The target is a bacterial HTH hxlR-type domain-containing protein.

Target sequence: MTTADTTMTRLADWAGDLDACPVRQVLDRIGDRWSLLLLLTLKDAPQRFNALGRAVPDISRRMLSTTLKTLEADGLIWRSVEATTPPAVTYGLTPRGLSLIDALGPLMEWAITQTPAILADRRRAG

Starting minibinder sequence: SNLGGRPPTPAERKYLELMLRVLIFMFHLVMLKHEGSSSKKKRAMYAQEMADVEAEIADVEADLQN

Backbone model:
Amino acid sequence: MTTADTTMTRLADWAGDLDACPVRQVLDRIGDRWSLLLLLTLKDAPQRFNALGRAVPDISRRMLSTTLKTLEADGLIWRSVEATTPPAVTYGLTPRGLSLIDALGPLMEWAITQTPAILADRRRAG
Amino acid sequence: SNLGGRPPTPAERKYLELMLRVLIFMFHLVMLKHEGSSSKKKRAMYAQEMADVEAEIADVEADLQN
Repeated sequence: MTTADTTMTRLADWAGDLDACPVRQVLDRIGDRWSLLLLLTLKDAPQRFNALGRAVPDISRRMLSTTLKTLEADGLIWRSVEATTPPAVTYGLTPRGLSLIDALGPLMEWAITQTPAILADRRRAG
Repeated sequence: SNLGGRPPTPAERKYLELMLRVLIFMFHLVMLKHEGSSSKKKRAMYAQEMADVEAEIADVEADLQN
């Protein structure tokens, strides 16, 4: 059995449930502006909840809290609570979260380089 | 965000540049969803999302040019 045969078996398993497709799930996650902004903000260092709010000033507190919960549930960030009054909460990238951001880097740079021409092409076609 | 014509502070510029990178990437992801959808309703939804993101890109670019 080759490595390609094992990969095709795993892909066939996922193709049976499009909602569970790993590629679709990743695209949905990184297509959310707040999720991507928060992951990129955490790339350099762990941050407190209020520090994230200051770093991403357009996000509401409700959206910040909701987005962080989703990212934690996906295993992309970790959450640490210090038992102070009030509790101090810190967030950081997991190894999975860091590997995702590293994998996205080249694609994001490509998009930045190509988007002016793509937008110009779309305006001409419309 | 709208700066009202004033230049962004260094911290605001860092955030706006990050937001611009994210919005450009998001535009491409929505474009892929649009191209991959055969549903007329979904295609119209994605086209509207692309237009909204494009407008947000323009707003951020304007703030960066102040």

Every structure and every statement about binding here comes from computation, not from experiment.

## Mutant 1: position 15

Changing tyrosine 15 to alanine, in the binder's first helix, is predicted to weaken binding greatly. Tyr15 lies against Val56, Pro57 and Asp58 in a target loop and hydrogen bonds to Asp58. Alanine has neither the ring nor the hydroxyl, and without them the model cannot place the binder reliably. The starting design remains the parent sequence.

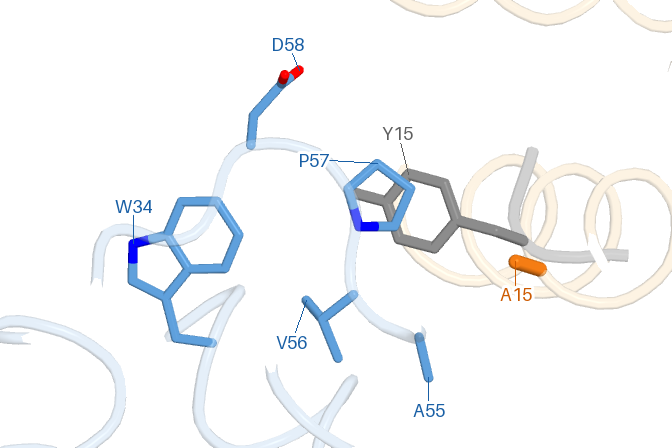
Tyrosine 15 (gray, the old side chain) to alanine (orange, the new one), with target Trp34, Ala55, Val56, Pro57 and Asp58 in blue. Dashes in these pictures mark polar contacts in a single prediction; the text counts only contacts that most of the models share.

## Mutant 2: position 56

With glutamate 56 changed to valine in the second helix, the binder ranks far lower. Glu56 forms a salt bridge with target Arg33, whereas the mutant has no dependable bound structure. Valine may be a poor partner for arginine, and its branching next to the backbone is also unfavorable in a helix.

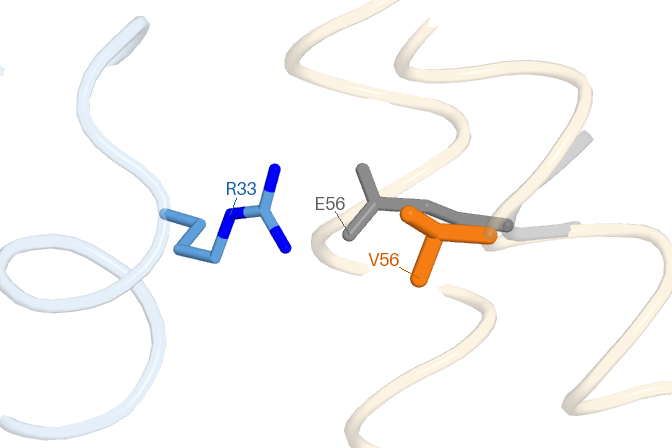
Glutamate 56 to valine beside target Arg33, with the mutant laid onto the parent's pose.

## Mutant 3: position 22

Valine 22 to isoleucine, in the first helix, comes out behind in the prediction. Isoleucine keeps valine's contacts with target Arg33, Leu36 and Leu37 and adds Leu40, but binder His28 loses its packing against target Thr115. The site may already be full, so that even one extra carbon shifts the helix.

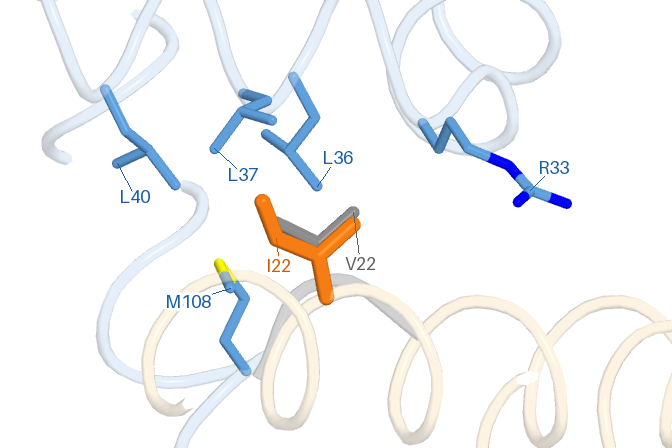
Valine 22 to isoleucine among target Arg33, Leu36, Leu37, Leu40 and Met108.

## Mutant 4: position 21

Changing arginine 21 to tyrosine leaves predicted binding about the same. This first-helix position gives up a salt bridge with target Glu109, keeps Ile112 and picks up Leu40 and Met108. The new nonpolar packing plausibly offsets the lost charge pair, and the parent sequence keeps arginine.

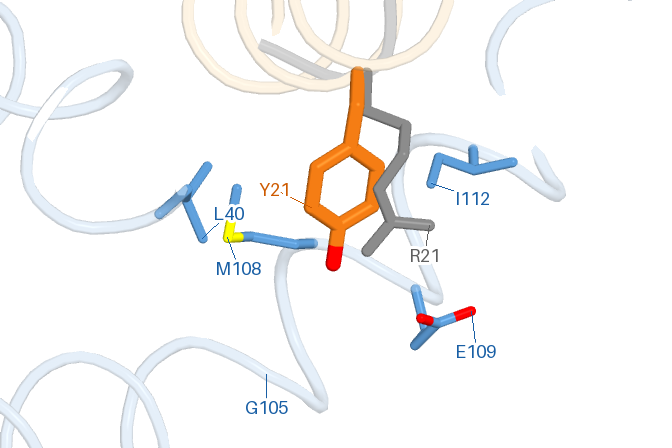
Arginine 21 to tyrosine, with target Leu40, Met108, Glu109 and Ile112.

## Mutant 5: position 56

Glutamate 56 to tryptophan ranks about level with the parent sequence and is not adopted. The ring rests against target Arg33 in place of the salt bridge, and binder Tyr15, Leu23 and Met26 gain contacts with target Leu37, Arg33 and Asp32, respectively. Aromatic rings can interact favorably with arginine, which may be why tryptophan is tolerated where valine is not.

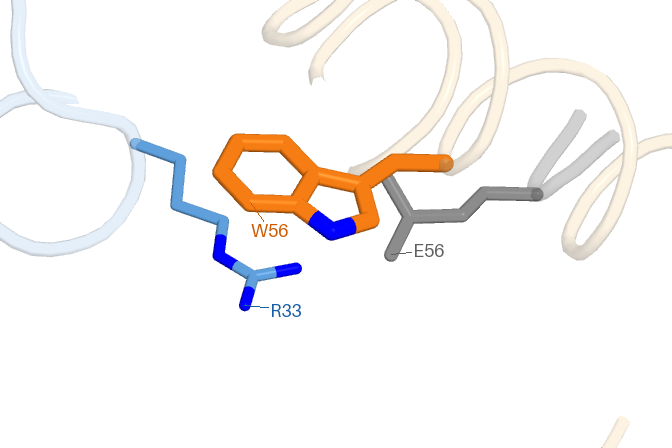
Glutamate 56 to tryptophan next to target Arg33.

## Mutant 6: position 15

The change from tyrosine 15 to tryptophan gives a much poorer predicted binder. Tyrosine's fit against the target's Val56 to Asp58 loop gives way to an uncertain complex. An aromatic ring alone is evidently not enough, and the loop may need tyrosine's narrower shape, its hydrogen bond or both.

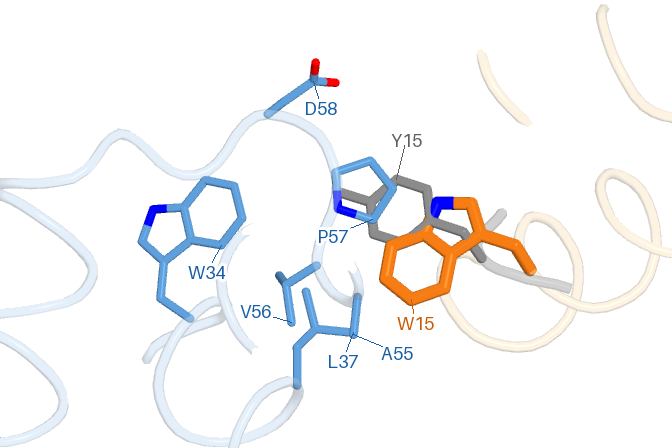
Tyrosine 15 to tryptophan, with target Trp34, Leu37, Val56, Pro57 and Asp58.

## Mutant 7: position 23

Changing leucine 23 to tyrosine, in the first helix, makes the design less likely to bind, by the model. Leucine only grazes target Arg33, while tyrosine packs against it and forms a hydrogen bond. Binder Leu29, Glu54 and Ile57 also gain contacts with target Leu27, Arg122 and Leu119, respectively.

However, binder Arg21 loses its salt bridge to target Glu109, and binder Met19 and His28 lose their packing against target Trp34 and Thr115. The ring seems to rearrange the interface at a net cost.

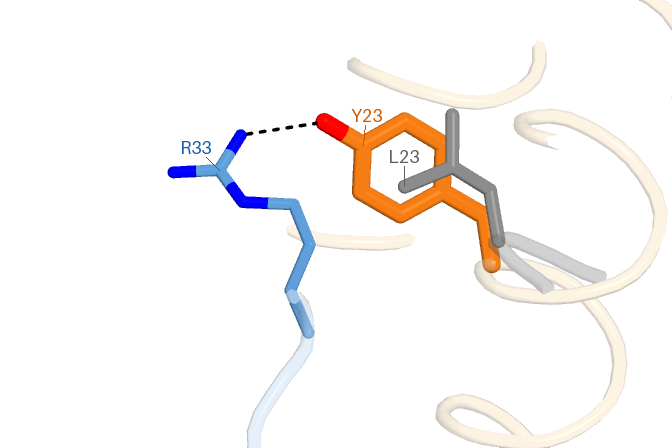
Leucine 23 to tyrosine beside target Arg33.

## Mutant 8: position 15

Tyrosine 15 to arginine falls far behind in the prediction. Arginine could in principle pair with target Asp58, tyrosine's hydrogen-bond partner, yet no convincing complex emerges. A flexible, charged chain probably cannot reproduce the ring's fit against target Val56 and Pro57.

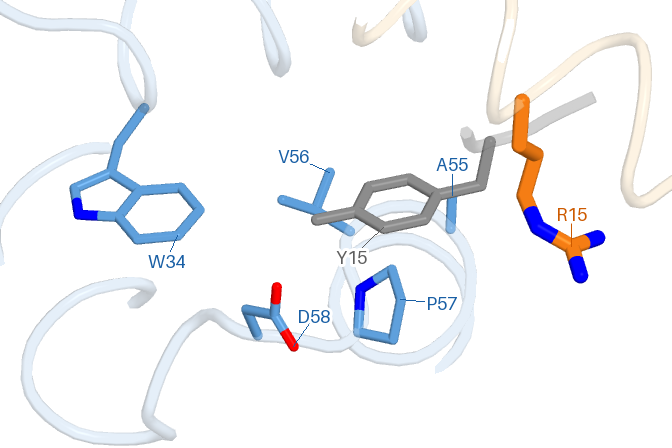
Tyrosine 15 to arginine, with target Trp34, Ala55, Val56, Pro57 and Asp58.

## Mutant 9: position 18

Changing leucine 18 to tryptophan is predicted to weaken binding sharply. From the first helix, Leu18 meets target Leu37 and Leu40 in a compact hydrophobic cluster. The mutant's placement is unreliable, which suggests that the double ring is too bulky for this spot.

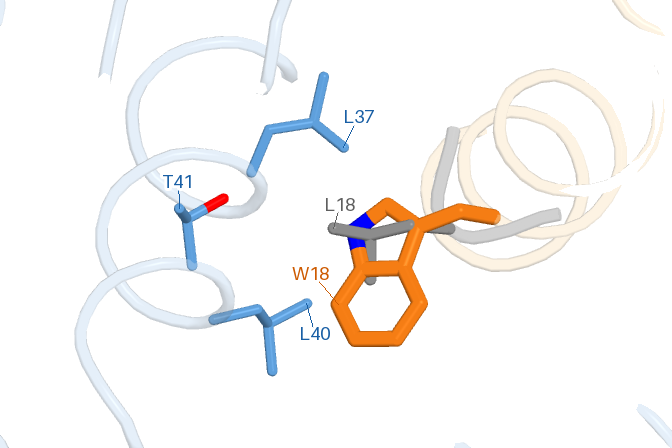
Leucine 18 to tryptophan near target Leu37, Leu40 and Thr41.

## Mutant 10: position 56

Glutamate 56 to aspartate makes little difference to the ranking. Although one carbon shorter, aspartate still forms the salt bridge with target Arg33, so the length of the acid appears unimportant. Glutamate stays in the parent sequence.

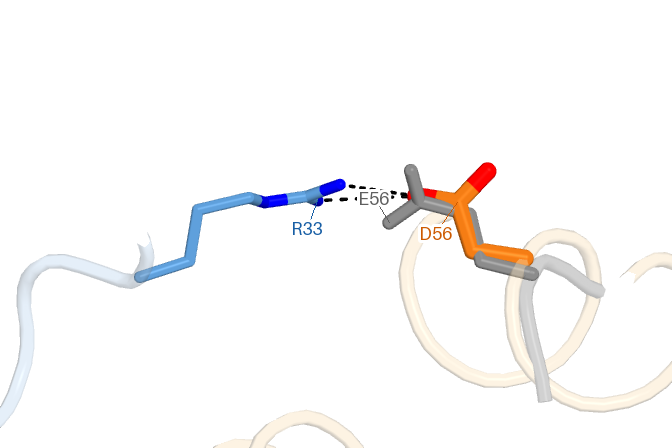
Glutamate 56 to aspartate, with target Arg33.

## Mutant 11: position 54

With glutamate 54 changed to methionine, predicted binding is essentially unchanged. Glu54, in the second helix, only brushes target Leu119 and Arg123, and methionine makes no lasting contact. Little seems to be at stake at this edge of the interface, and the change is not kept.

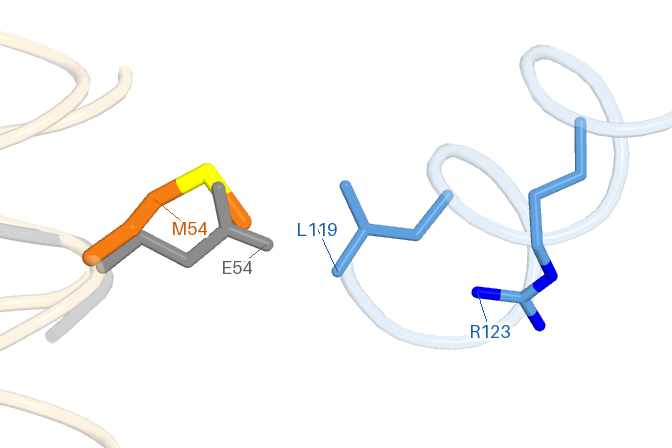
Glutamate 54 to methionine, with target Leu119 and Arg123.

## Mutant 12: position 27

Phenylalanine 27 to leucine, in the first helix, comes out ahead in the prediction. Phenylalanine lies against target Leu119 and Arg122, while leucine makes only light contact with Leu119. These contacts do not explain the gain, though a smaller hydrophobic side chain might let the helix settle more easily. Leu27 becomes part of the parent sequence.

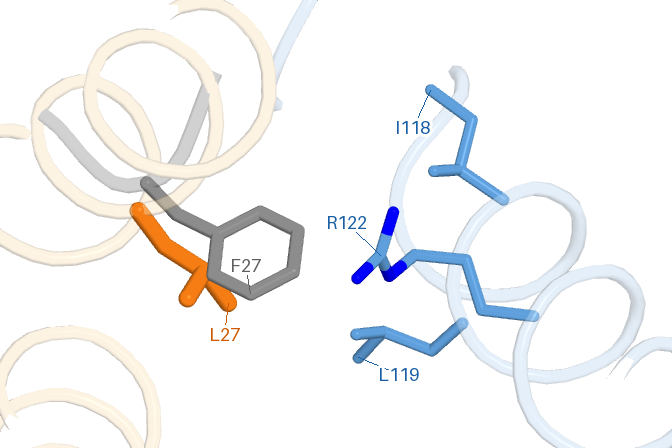
Phenylalanine 27 to leucine near target Ile118, Leu119 and Arg122.

## Mutant 13: position 25

Changing phenylalanine 25 to asparagine makes the design far less likely to bind, by the model. Phe25 reaches from the first helix into a hydrophobic patch formed by target Leu36, Leu104, Leu107 and Met108. Small, polar asparagine presumably leaves that patch unfilled, and the model finds no trustworthy way to seat the binder.

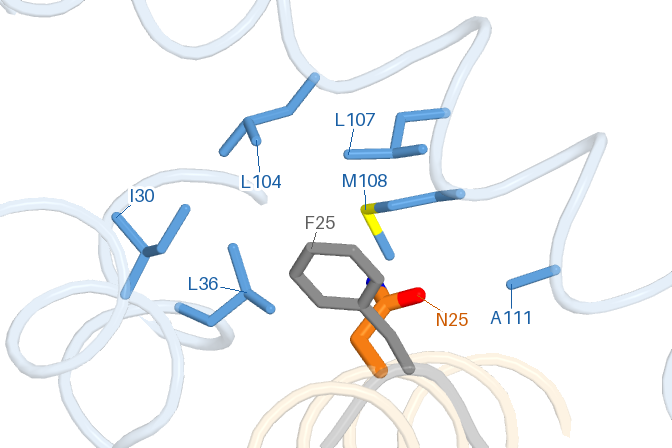
Phenylalanine 25 to asparagine, laid onto the parent's pose, with target Ile30, Leu36, Leu104, Leu107 and Met108.

## Mutant 14: position 24

Isoleucine 24 to tyrosine, in the first helix, roughly ties with the parent sequence. Tyrosine keeps the contact with target Ile112 and trades Thr115 for Ala111 and Pro116. Meanwhile, binder Val22 gains target Met108 and binder His28 loses target Ala111. The exchanges appear to cancel, and isoleucine stays.

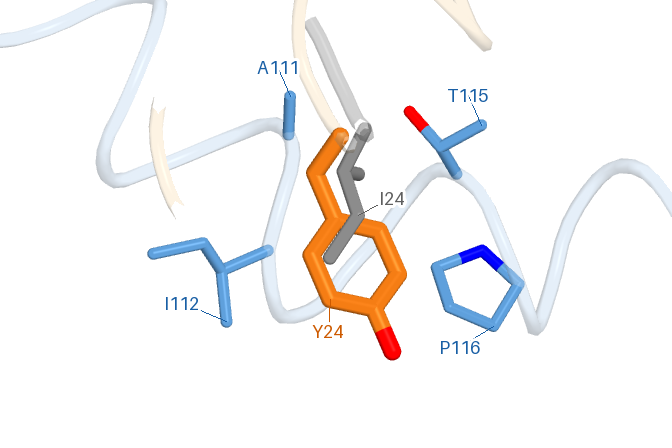
Isoleucine 24 to tyrosine, with target Ala111, Ile112, Thr115 and Pro116.

## Mutant 15: position 21

The change from arginine 21 to glutamine ranks lower. Both residues touch target Ile112, and binder Glu54 gains a salt bridge with target Arg122, so the contacts leave the drop unexplained. Arginine's bridge to target Glu109 is absent from the current parent's model, but its charge may still help. Glutamine offers neither that charge nor the broad packing surface of tyrosine.

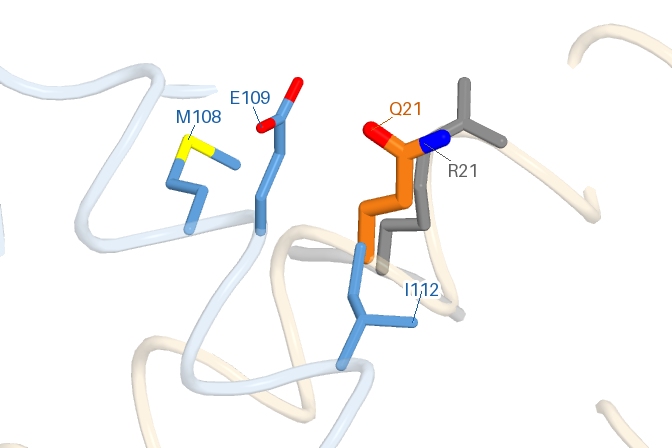
Arginine 21 to glutamine near target Met108, Glu109 and Ile112.

## Mutant 16: position 28

Changing histidine 28 to phenylalanine, in the first helix, gives a comparable predicted binder. Histidine touches target Ala111, Thr115 and Ile118 and hydrogen bonds to Thr115, whereas phenylalanine sits against Leu107, Trp110 and Ala111. Hydrophobic contact seems to compensate for the hydrogen bond, and the parent sequence retains histidine.

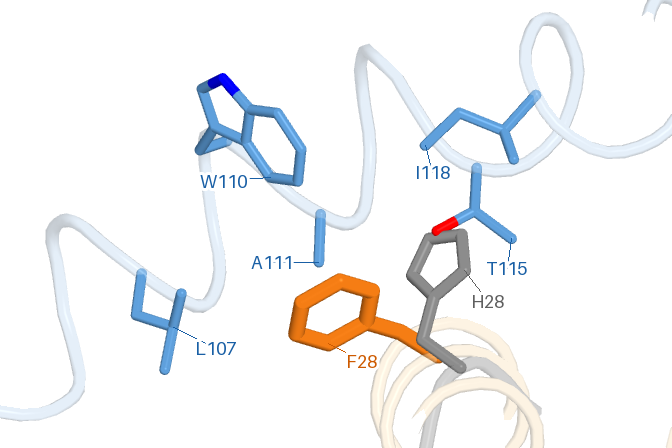
Histidine 28 to phenylalanine among target Leu107, Trp110, Ala111, Thr115 and Ile118.

## Mutant 17: position 53

Valine 53 to leucine, in the second helix, is predicted to strengthen binding. Valine has no consistent contact with the target, and leucine only just reaches target Arg33. So light a touch hardly accounts for the result, and leucine's greater preference for helices may contribute. Leu53 is carried forward with Leu27.

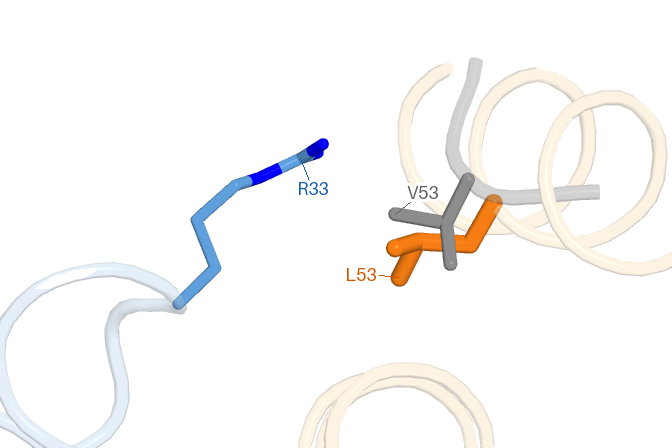
Valine 53 to leucine, with target Arg33.

## Mutant 18: position 35

With glutamate 35 changed to aspartate in the first helix, the binder ranks higher. Glutamate has no stable partner on the target, but aspartate forms a salt bridge with Arg122, and binder His28 gains packing against target Thr115. Since the charge is the same, the shorter side chain probably holds it in a more useful place. Asp35 joins the parent sequence.

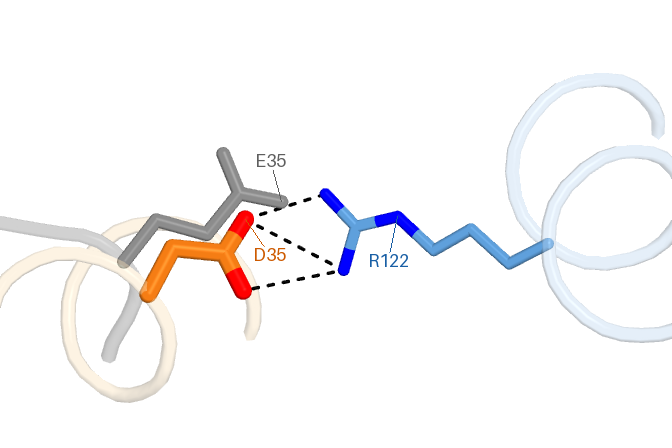
Glutamate 35 to aspartate, with target Arg122.

## Mutant 19: position 28

Histidine 28 to phenylalanine, now alongside Leu53 and Asp35, again comes out about even in the prediction. Phenylalanine keeps the packing against target Trp110 and Thr115 and adds Leu107 and Ala111, but loses the hydrogen bond to Thr115. Elsewhere, binder Met50 gains target Leu119 while binder Tyr15 loses target Leu37. Gains and losses appear balanced, and histidine stays.

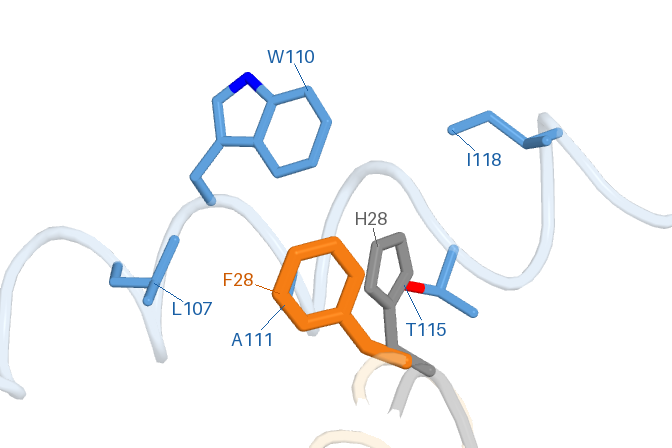
Histidine 28 to phenylalanine, with target Leu107, Trp110, Ala111, Thr115 and Ile118.

## The resulting design

The best design overall is mutant 18, which combines phenylalanine 27 to leucine, valine 53 to leucine and glutamate 35 to aspartate. It ranks far higher than the starting design, and its interface is predicted with confidence.

Final sequence: SNLGGRPPTPAERKYLELMLRVLIFMLHLVMLKHDGSSSKKKRAMYAQEMADLEAEIADVEADLQN

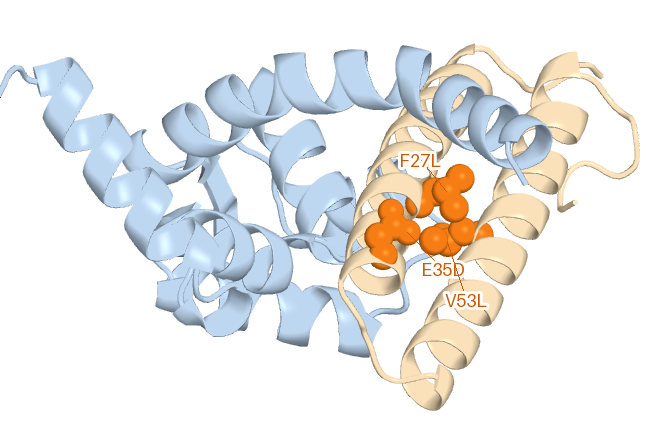
The whole final complex, with the target in pale blue, the binder in pale orange and the side chains that differ from the start as orange spheres.

## What this target wants from a binder

The predictions favor a helix that lays closely fitted hydrophobic side chains against the target's helices. Binder Phe25 covers target Leu36, Leu107 and Met108, binder Leu18 meets target Leu37 and Leu40, and binder Val22 fits beside target Arg33, Leu36 and Leu37. At the target's Val56 to Asp58 loop, binder Tyr15 supplies both packing and a hydrogen bond, and alanine, tryptophan and arginine all rank far below it.

Around this core, the model favors partners for the target's arginines: aspartate at binder position 35 for Arg122, and an acid or tryptophan at position 56 for Arg33. It prefers leucine to phenylalanine at binder position 27 and to valine at 53. There is more latitude at position 21 (arginine or tyrosine), 24 (isoleucine or tyrosine), 28 (histidine or phenylalanine) and 54 (glutamate or methionine).

The predictions argue against extra bulk at binder positions 18, 22 and 23, a small polar residue at 25, glutamine at 21 and valine at 56. They favor side chains that suit their site without disturbing their neighbors over those that merely add contacts.